Scientist: The target is a DUF192 domain-containing protein from an Actinomycetes bacterium: MTPSVVLEPGGVVLATRVRRARTLRERTRGLVGAPELVPGECLWIERPAHSLPGDAVHTFGMRYAVDVLFCDRDGGVRHVIHGLRPGRVSRFVPGARYVLELPAGTLDNDLAPGGRIIID

The starting antibody Fv, numbered sequentially along each chain, is: VH: EVQLVESGGGLVRPGRSLRLSCTVSGFTFSDYFMSWVRQAPGKGLEWISFIVIKSFGGTKEYAASVKGRFTISRDDSKNIAYLQMNSLKTEDTAVYYCTRLEIRLEIEESPPYMDVWGQGTTVTVSS VL: DIQMTQSPSSLSASVGDRVTITCRTSQDVSNFLAWYQQKPGKAPKLLIFDASYLQTGVPSRFSGSGSGTVFTLTISSLQPEDFAAYYCQQYDDSPWTFGQGTRLEIK

The two are predicted to dock like this:
Amino acid sequence: MTPSVVLEPGGVVLATRVRRARTLRERTRGLVGAPELVPGECLWIERPAHSLPGDAVHTFGMRYAVDVLFCDRDGGVRHVIHGLRPGRVSRFVPGARYVLELPAGTLDNDLAPGGRIIID
Amino acid sequence: EVQLVESGGGLVRPGRSLRLSCTVSGFTFSDYFMSWVRQAPGKGLEWISFIVIKSFGGTKEYAASVKGRFTISRDDSKNIAYLQMNSLKTEDTAVYYCTRLEIRLEIEESPPYMDVWGQGTTVTVSS
Amino acid sequence: DIQMTQSPSSLSASVGDRVTITCRTSQDVSNFLAWYQQKPGKAPKLLIFDASYLQTGVPSRFSGSGSGTVFTLTISSLQPEDFAAYYCQQYDDSPWTFGQGTRLEIK
Repeated sequence: MTPSVVLEPGGVVLATRVRRARTLRERTRGLVGAPELVPGECLWIERPAHSLPGDAVHTFGMRYAVDVLFCDRDGGVRHVIHGLRPGRVSRFVPGARYVLELPAGTLDNDLAPGGRIIID
Repeated sequence: EVQLVESGGGLVRPGRSLRLSCTVSGFTFSDYFMSWVRQAPGKGLEWISFIVIKSFGGTKEYAASVKGRFTISRDDSKNIAYLQMNSLKTEDTAVYYCTRLEIRLEIEESPPYMDVWGQGTTVTVSS
Repeated sequence: DIQMTQSPSSLSASVGDRVTITCRTSQDVSNFLAWYQQKPGKAPKLLIFDASYLQTGVPSRFSGSGSGTVFTLTISSLQPEDFAAYYCQQYDDSPWTFGQGTRLEIK
């Protein structure tokens, strides 16, 4: 039912269950008040075309660290944060249109910009 | 020109309630997190609560010493942060400061820090 | 909770002296440490954030250094208006905690 999120090159499956933040309310709340992501899940957030300070990725209200991928509109990985701790605000990432939040430890520590995310 | 002005302190008996206000000016209040810190007479500083901005969901955090008794809130249309203090105890006697929280967006991941303080309002809880 | 210990707790010094205050944390707080000055009857004032960054409007004789678990505040040439209490504070992890303070007095 839910499509898989795959990192190319390499074909690494990052998630098989995708929660989407579609509405303004969903994007604002993110993971706050929702069940903790489990292995195999991610939260997929579409960001506005241009970023404002209030559009930064944040972890206020969370009790867990998450891995974060910042992707352009074509799925290209622009930036990676490993284990973003609760109570943090990320830096701005130019060109990011999508954000994936995954359980901490899902992303290989050596993952660097240059890959591409595919949903199939 | 940034100013934070606390009000609402006073002498109250244990078990009663008091509401503190922090009126702000000189900045766009809705863009800033706010916090409360207290200082008992002759003692050090204790963080007690913060509240984030509405676009981050308005999340609130509390120190264990006040959780369940105190409630932080904000009214962005009035430029006021509040601290509702219920079930006051003698150990709540302190000067209460509101603080503005700033965030560095140029570093990888940033916790907020307290950049501006009000002058404080005194709360005395005594029989 | 992260415990914060300042040393010395009290210090006497003369105008023109170089003064160093140390803050030790019970856990690694990276560089997320602030220093505040508080004069009697007044609110705290931010001096240093992120361990070493000078807040706007603070005189350059103030400086901060350190990372992890040991941090210092240095006043390079003490002025009469610098006699106050000084506090360190970590903001790496909730609850945010302060050192017990250092009272700097005129000798």

Colleague: All structures and outcomes here are computed predictions, with no binding measurements behind them.

Scientist: Heavy-chain Phe56, in CDR-H2, rests against target Gly54, His58 and Val89. Is the Phe56 to Asn mutant a stronger or weaker binder than our starting template?

Colleague: Weaker, by prediction, so the template stays. Asn keeps His58 and hydrogen-bonds to it through the backbone, but loses Gly54 and Val89. The ring probably covers this patch better.

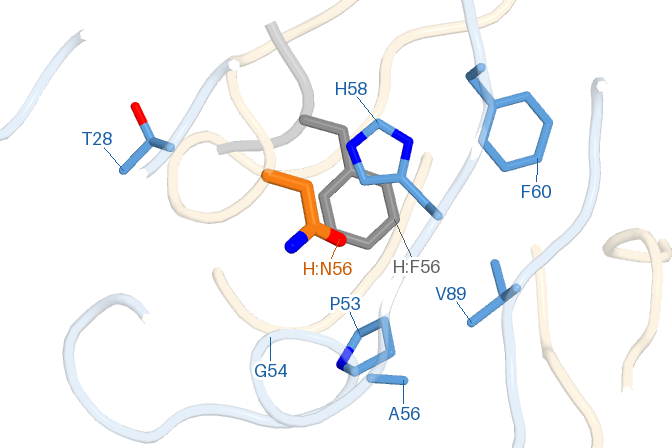
Heavy-chain Phe56 to Asn near target Gly54, His58 and Val89, with the old side chain gray, the new orange and target residues blue. These views use one predicted model apiece and draw its polar contacts as dashes; only those that persist from model to model count as bonds in the text.

Scientist: Heavy-chain Phe33, in CDR-H1, contacts target Phe60, while heavy-chain Gly57 grazes target Thr28. True or false: Phe33 to Met with Gly57 to Tyr weakens binding.

Colleague: False, predicted binding strengthens, making this the template. Met keeps the Phe60 contact, and Tyr spreads over target Thr28, Arg29 and Val32. Heavy-chain Glu109 also gains a salt bridge to target Arg88. Either swap could be responsible.

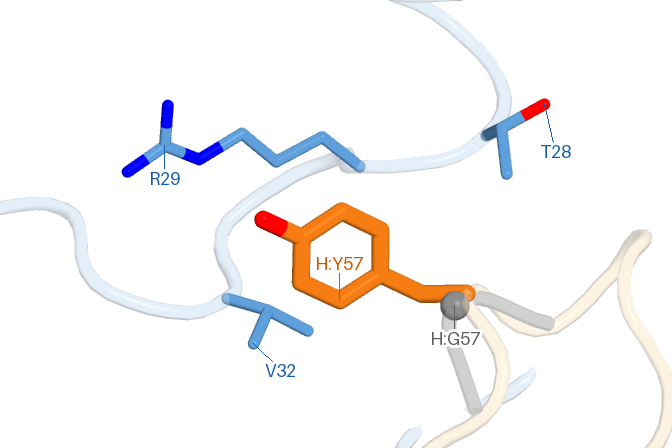
Heavy-chain Gly57 to Tyr beside target Thr28, Arg29 and Val32.

Scientist: In CDR-H3, heavy-chain Glu108 hydrogen-bonds to target His79 and pairs backbones with target Arg91. Is Glu108 to Ala predicted to strengthen or weaken binding?

Colleague: To weaken it, so Glu stays. Ala loses both bonds and only brushes target Val89, suggesting that the acidic side chain helps anchor the loop.

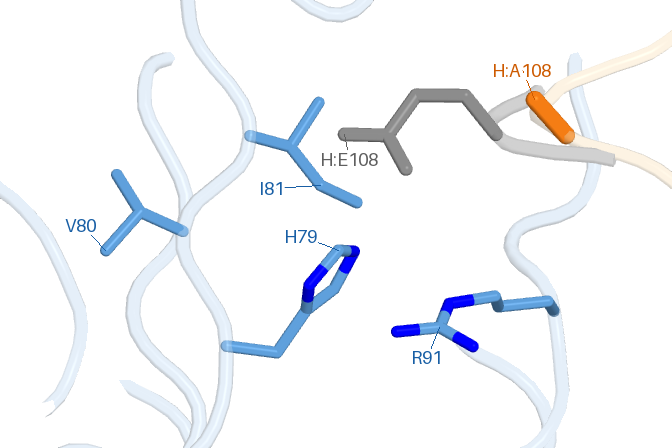
Heavy-chain Glu108 to Ala near target His79 and Arg91.

Scientist: Heavy-chain Pro111 lies against target Arg88. Should Pro111 to Ala bind worse than the template?

Colleague: No, it is predicted to bind better and becomes the template. Ala still meets Arg88, and no new contact explains the gain. Removing proline's constraint may let the loop settle.

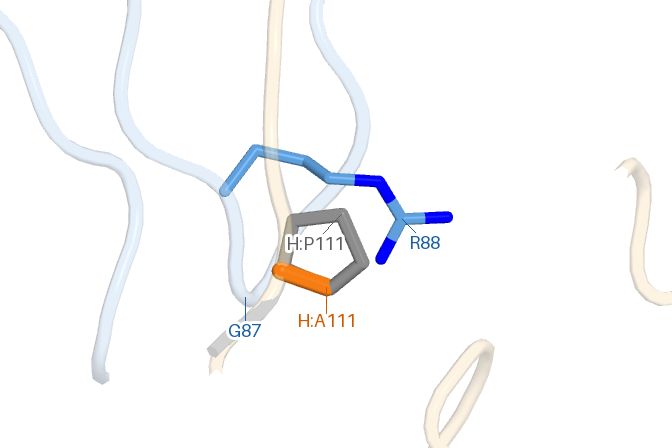
Heavy-chain Pro111 to Ala beside target Gly87 and Arg88.

Scientist: Heavy-chain Leu105 shares a backbone hydrogen bond with target Phe92. Is the Leu105 to Glu mutant stronger or weaker?

Colleague: Neither, it is modelled on par with the template, which stays. The Phe92 bond goes, and heavy-chain Glu108 gains a salt bridge to target Arg91 while heavy-chain Glu109 loses its own. These changes may offset each other.

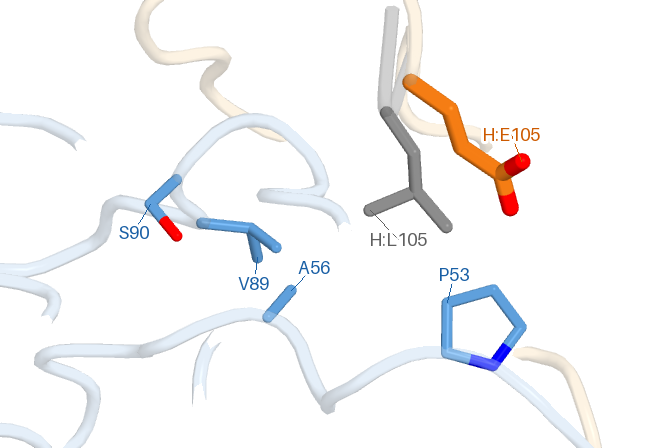
Heavy-chain Leu105 to Glu near target Pro53 and Val89.

Scientist: Light-chain Phe32, in CDR-L1, touches target Arg88. True or false: Phe32 to Trp with heavy-chain Leu105 to Ser weakens binding.

Colleague: False; predicted binding barely shifts, and neither is kept. Trp retains the Arg88 contact. Ser loses the bond to target Phe92, perhaps balanced again by heavy-chain Glu108 bridging to target Arg91.

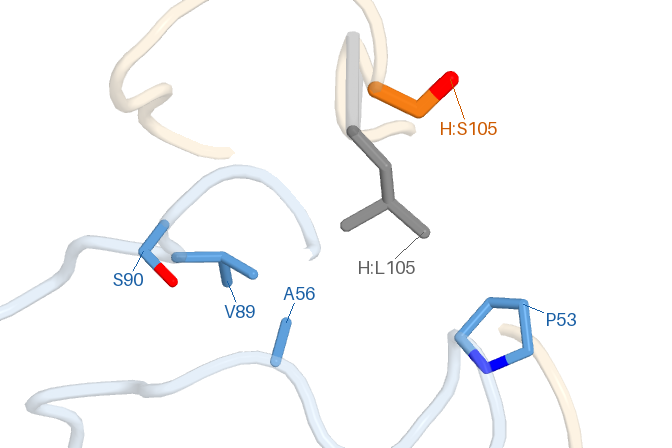
Heavy-chain Leu105 to Ser near target Pro53 and Val89.

Scientist: Take heavy-chain Glu108 to Asp, beside target His79 and Arg91, with light-chain Phe32 to Tyr, beside target Arg88. Does the pair strengthen or weaken binding?

Colleague: It is predicted to strengthen it, and both swaps enter the template. Asp keeps the His79 hydrogen bond, nestles against target His79 and Ile81, and forms a salt bridge with Arg91. Tyr stays against Arg88. The shorter acid may fit better, though this mutant cannot separate the swaps.

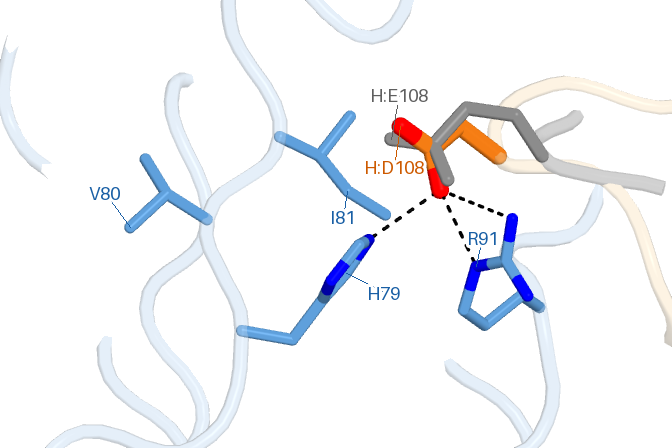
Heavy-chain Glu108 to Asp among target His79, Ile81 and Arg91.

Scientist: With heavy-chain Asp108 making those contacts, should Asp108 to Ala bind worse?

Colleague: Yes, worse in the prediction, so Asp stays. Ala makes only a backbone bond to target Arg91, and heavy-chain Leu105 and Glu106 lose their backbone bonds. The acid probably steadies its neighbours too.

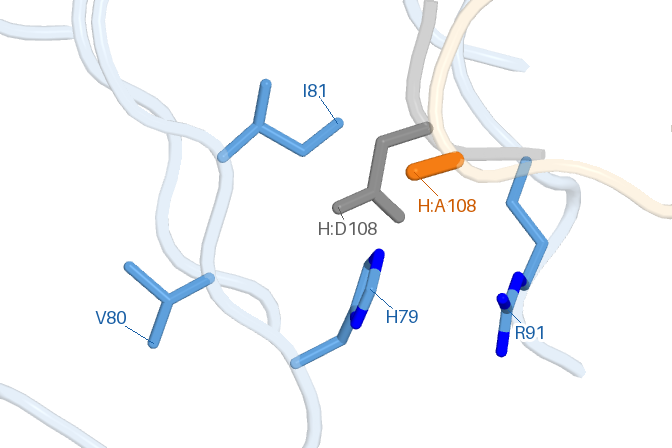
Heavy-chain Asp108 to Ala near target His79, Ile81 and Arg91.

Scientist: Heavy-chain Ile103 touches target Val89, and heavy-chain Glu106 bonds through its backbone to target Arg91. Is Ile103 to Val with Glu106 to Asp stronger or weaker?

Colleague: Neither, predicted binding is about level, and the template stands. Both contacts survive, so the extra side-chain length seems unnecessary.

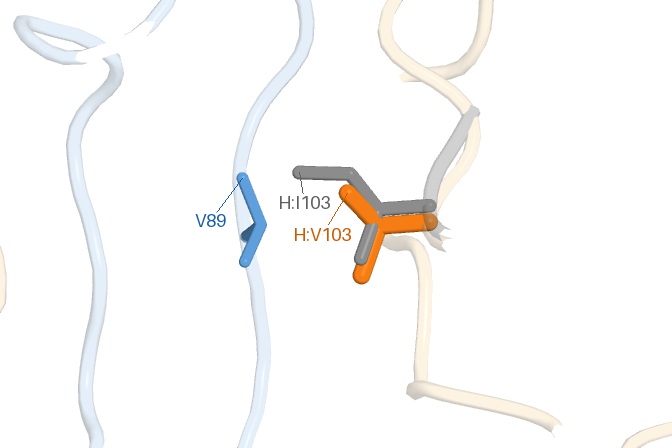
Heavy-chain Ile103 to Val beside target Val89.

Scientist: Heavy-chain Ser55 hydrogen-bonds to the backbone of target Gly54. True or false: Ser55 to Asn weakens binding.

Colleague: False; computed binding hardly moves, and Ser stays. Asn makes the same bond, so either small polar residue appears to serve.

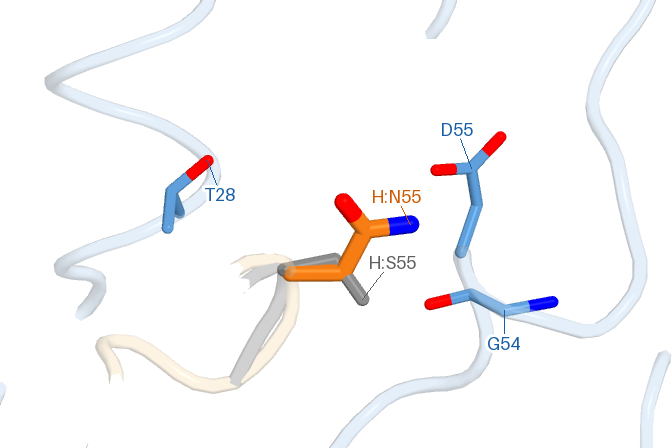
Heavy-chain Ser55 to Asn beside target Gly54.

Scientist: Heavy-chain Leu105 now contacts target Pro53 and Phe92, while heavy-chain Asp108 holds target His79, Ile81 and Arg91. Does Leu105 to Asp with Asp108 to Thr strengthen or weaken binding?

Colleague: It is predicted to weaken it greatly, so both are dropped. Asp105 only skims Arg91, Thr108 trades its contacts for a backbone bond to target Ser90, and the residues between them lose their bonds to Arg91. Losing the salt bridge and hydrophobic packing together plausibly loosens this whole stretch.

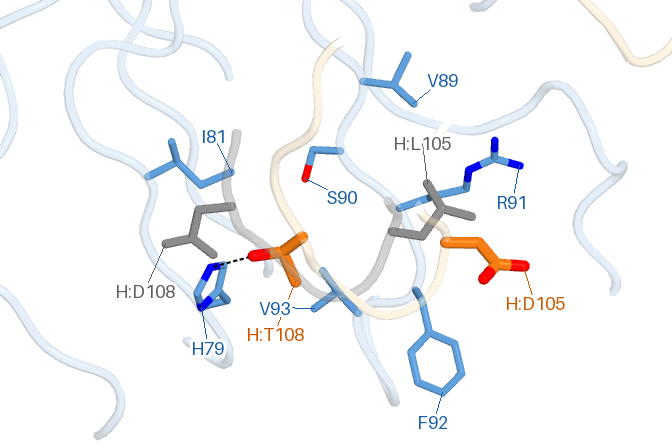
Heavy-chain Leu105 to Asp and Asp108 to Thr near target His79, Ser90, Arg91 and Phe92.

Scientist: Heavy-chain Ser110 pairs backbones with target Val89, and light-chain Asp92, in CDR-L3, forms salt bridges with target Arg85 and Arg88. Should Ser110 to Leu with Asp92 to Asn bind worse?

Colleague: Yes, far worse by prediction, and neither is kept. Leu preserves the backbone bond, and Asn hydrogen-bonds to Arg88, but both salt bridges vanish. Lost charge is a likely cause, although Leu's bulk may contribute, since other CDR-H3 contacts go too.

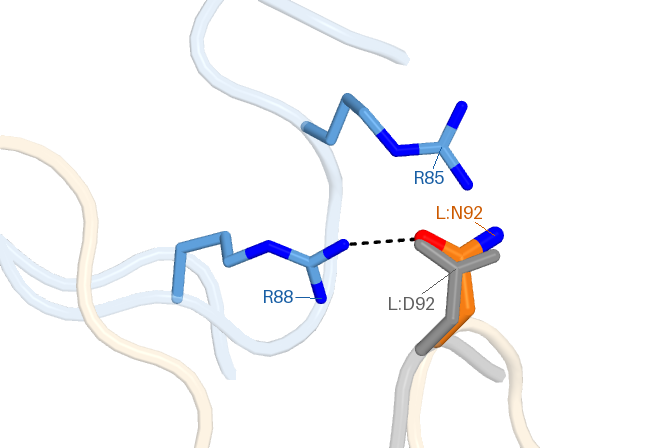
Light-chain Asp92 to Asn beside target Arg85 and Arg88.

Scientist: Heavy-chain Glu109 touches target Leu84, bonds to the backbone of target Arg85 and pairs charges with target Arg88. Is Glu109 to Phe stronger or weaker?

Colleague: Weaker, as modelled, so Glu stays. Phe lies against target Ile81, Leu84 and Arg88, but that packing apparently cannot replace the hydrogen bond and salt bridge.

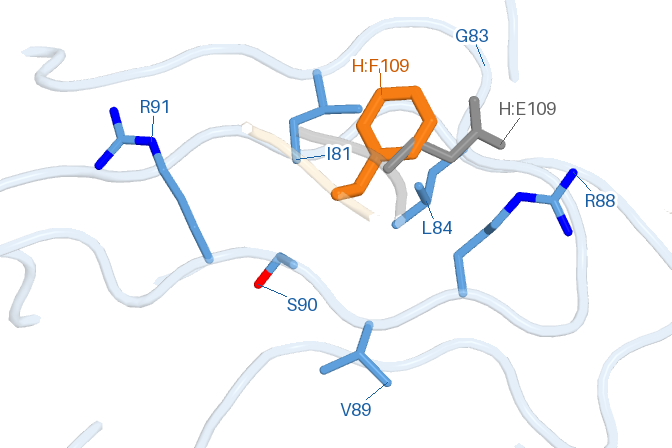
Heavy-chain Glu109 to Phe among target Ile81, Leu84 and Arg88.

Scientist: Return to heavy-chain Ser55, bonded to target Gly54, and heavy-chain Asp108, bridged to target Arg91. True or false: Ser55 to Asn with Asp108 to Trp weakens binding.

Colleague: True, predicted binding weakens, and the template stands. Trp reaches target Phe70, His79, Arg91 and Val93 without Asp's polar bonds, and Asn loses the Gly54 bond. Since Asn alone is tolerated, Trp is the likelier cause.

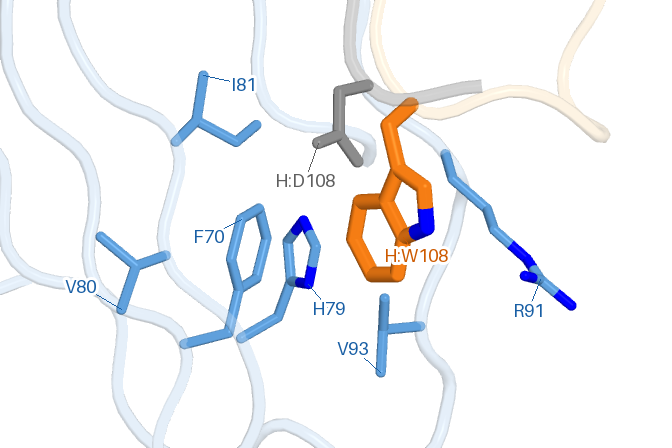
Heavy-chain Asp108 to Trp among target Phe70, His79, Arg91 and Val93.

Scientist: Heavy-chain Tyr57 covers target Thr28, Arg29 and Val32. Does reverting Tyr57 to Gly strengthen or weaken binding?

Colleague: Neither; predicted binding stays about the same, and Tyr remains. Gly just grazes Thr28, so those contacts seem dispensable. That hints that heavy-chain Met33 matters more in their joint gain, though the template has since changed.

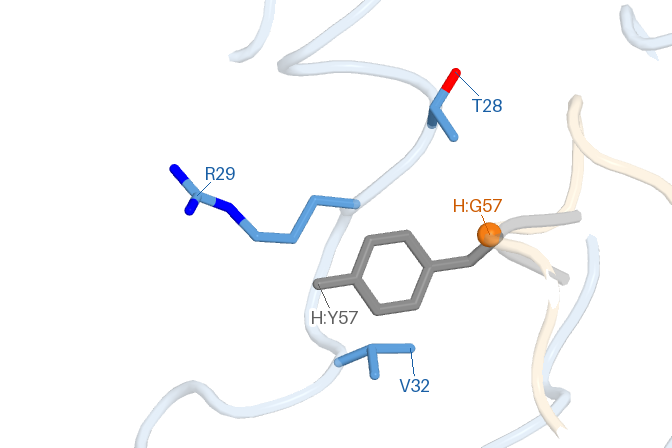
Heavy-chain Tyr57 to Gly beside target Thr28, Arg29 and Val32.

Scientist: Combine heavy-chain Tyr57 to Gly with heavy-chain Asp108 to Glu, where Asp meets target His79, Ile81 and Arg91. Should that bind worse?

Colleague: Yes, it is expected to, so neither is kept. Gly again gives up Tyr's packing. Glu bonds to His79 and the Arg91 backbone but lacks the salt bridge and Ile81 contact. Because Gly alone changes little, this points to a preference for the shorter acid.

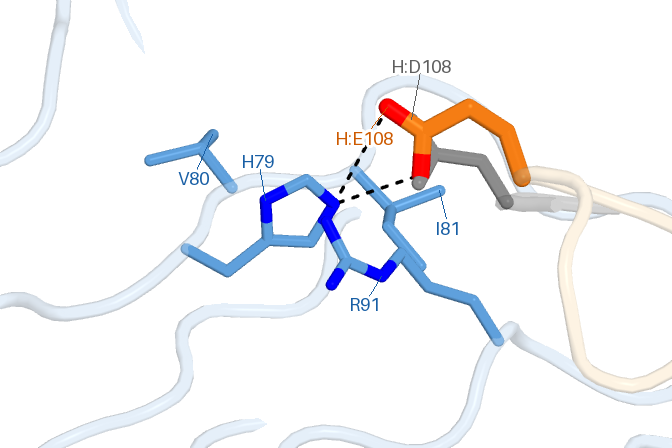
Heavy-chain Asp108 to Glu near target His79, Ile81 and Arg91.

Scientist: Which design comes out best overall?

Colleague: The one carrying heavy-chain Met33, Tyr57, Asp108 and Ala111 with light-chain Tyr32. It is predicted to bind far better than the start, with a confidently modelled interface: VH: EVQLVESGGGLVRPGRSLRLSCTVSGFTFSDYMMSWVRQAPGKGLEWISFIVIKSFYGTKEYAASVKGRFTISRDDSKNIAYLQMNSLKTEDTAVYYCTRLEIRLEIDESAPYMDVWGQGTTVTVSS VL: DIQMTQSPSSLSASVGDRVTITCRTSQDVSNYLAWYQQKPGKAPKLLIFDASYLQTGVPSRFSGSGSGTVFTLTISSLQPEDFAAYYCQQYDDSPWTFGQGTRLEIK

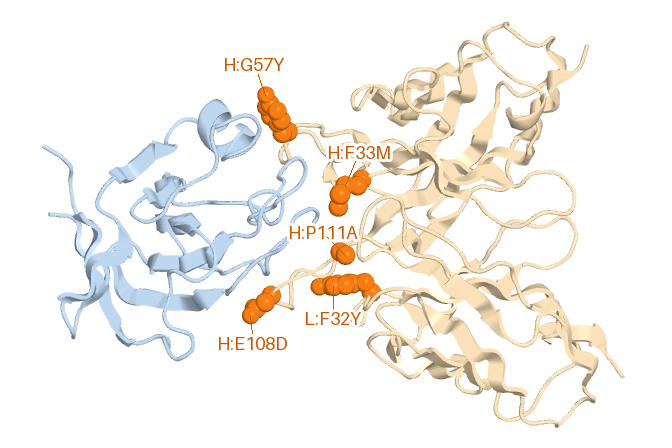
The final complex, with the target pale blue, the binder pale orange and side chains that differ from the start as orange spheres.

Scientist: What does this target want from a binder?

Colleague: The predictions favor acids facing its arginines: heavy-chain Asp108 at target Arg91 and His79, heavy-chain Glu109 at target Arg88, and probably light-chain Asp92 at target Arg85 and Arg88. They also favor CDR-H3 running backbone to backbone along target Val89 to Phe92, with Ala over Pro at heavy-chain 111.

Beside that lies a largely hydrophobic patch. Heavy-chain Met33, Phe50, Val52, Thr59 and Pro112 surround target Phe60, and the ring of heavy-chain Phe56 covers target His58 and Val89. Light-chain 32 accepts different aromatics, and heavy-chain 55, 57, 103, 105 and 106 each tolerate some change.

The predictions argue against neutralizing the key acids, trading them for bulky rings, or replacing heavy-chain Phe56 with a small polar residue. Well-placed charge appears to count for more here than extra contact.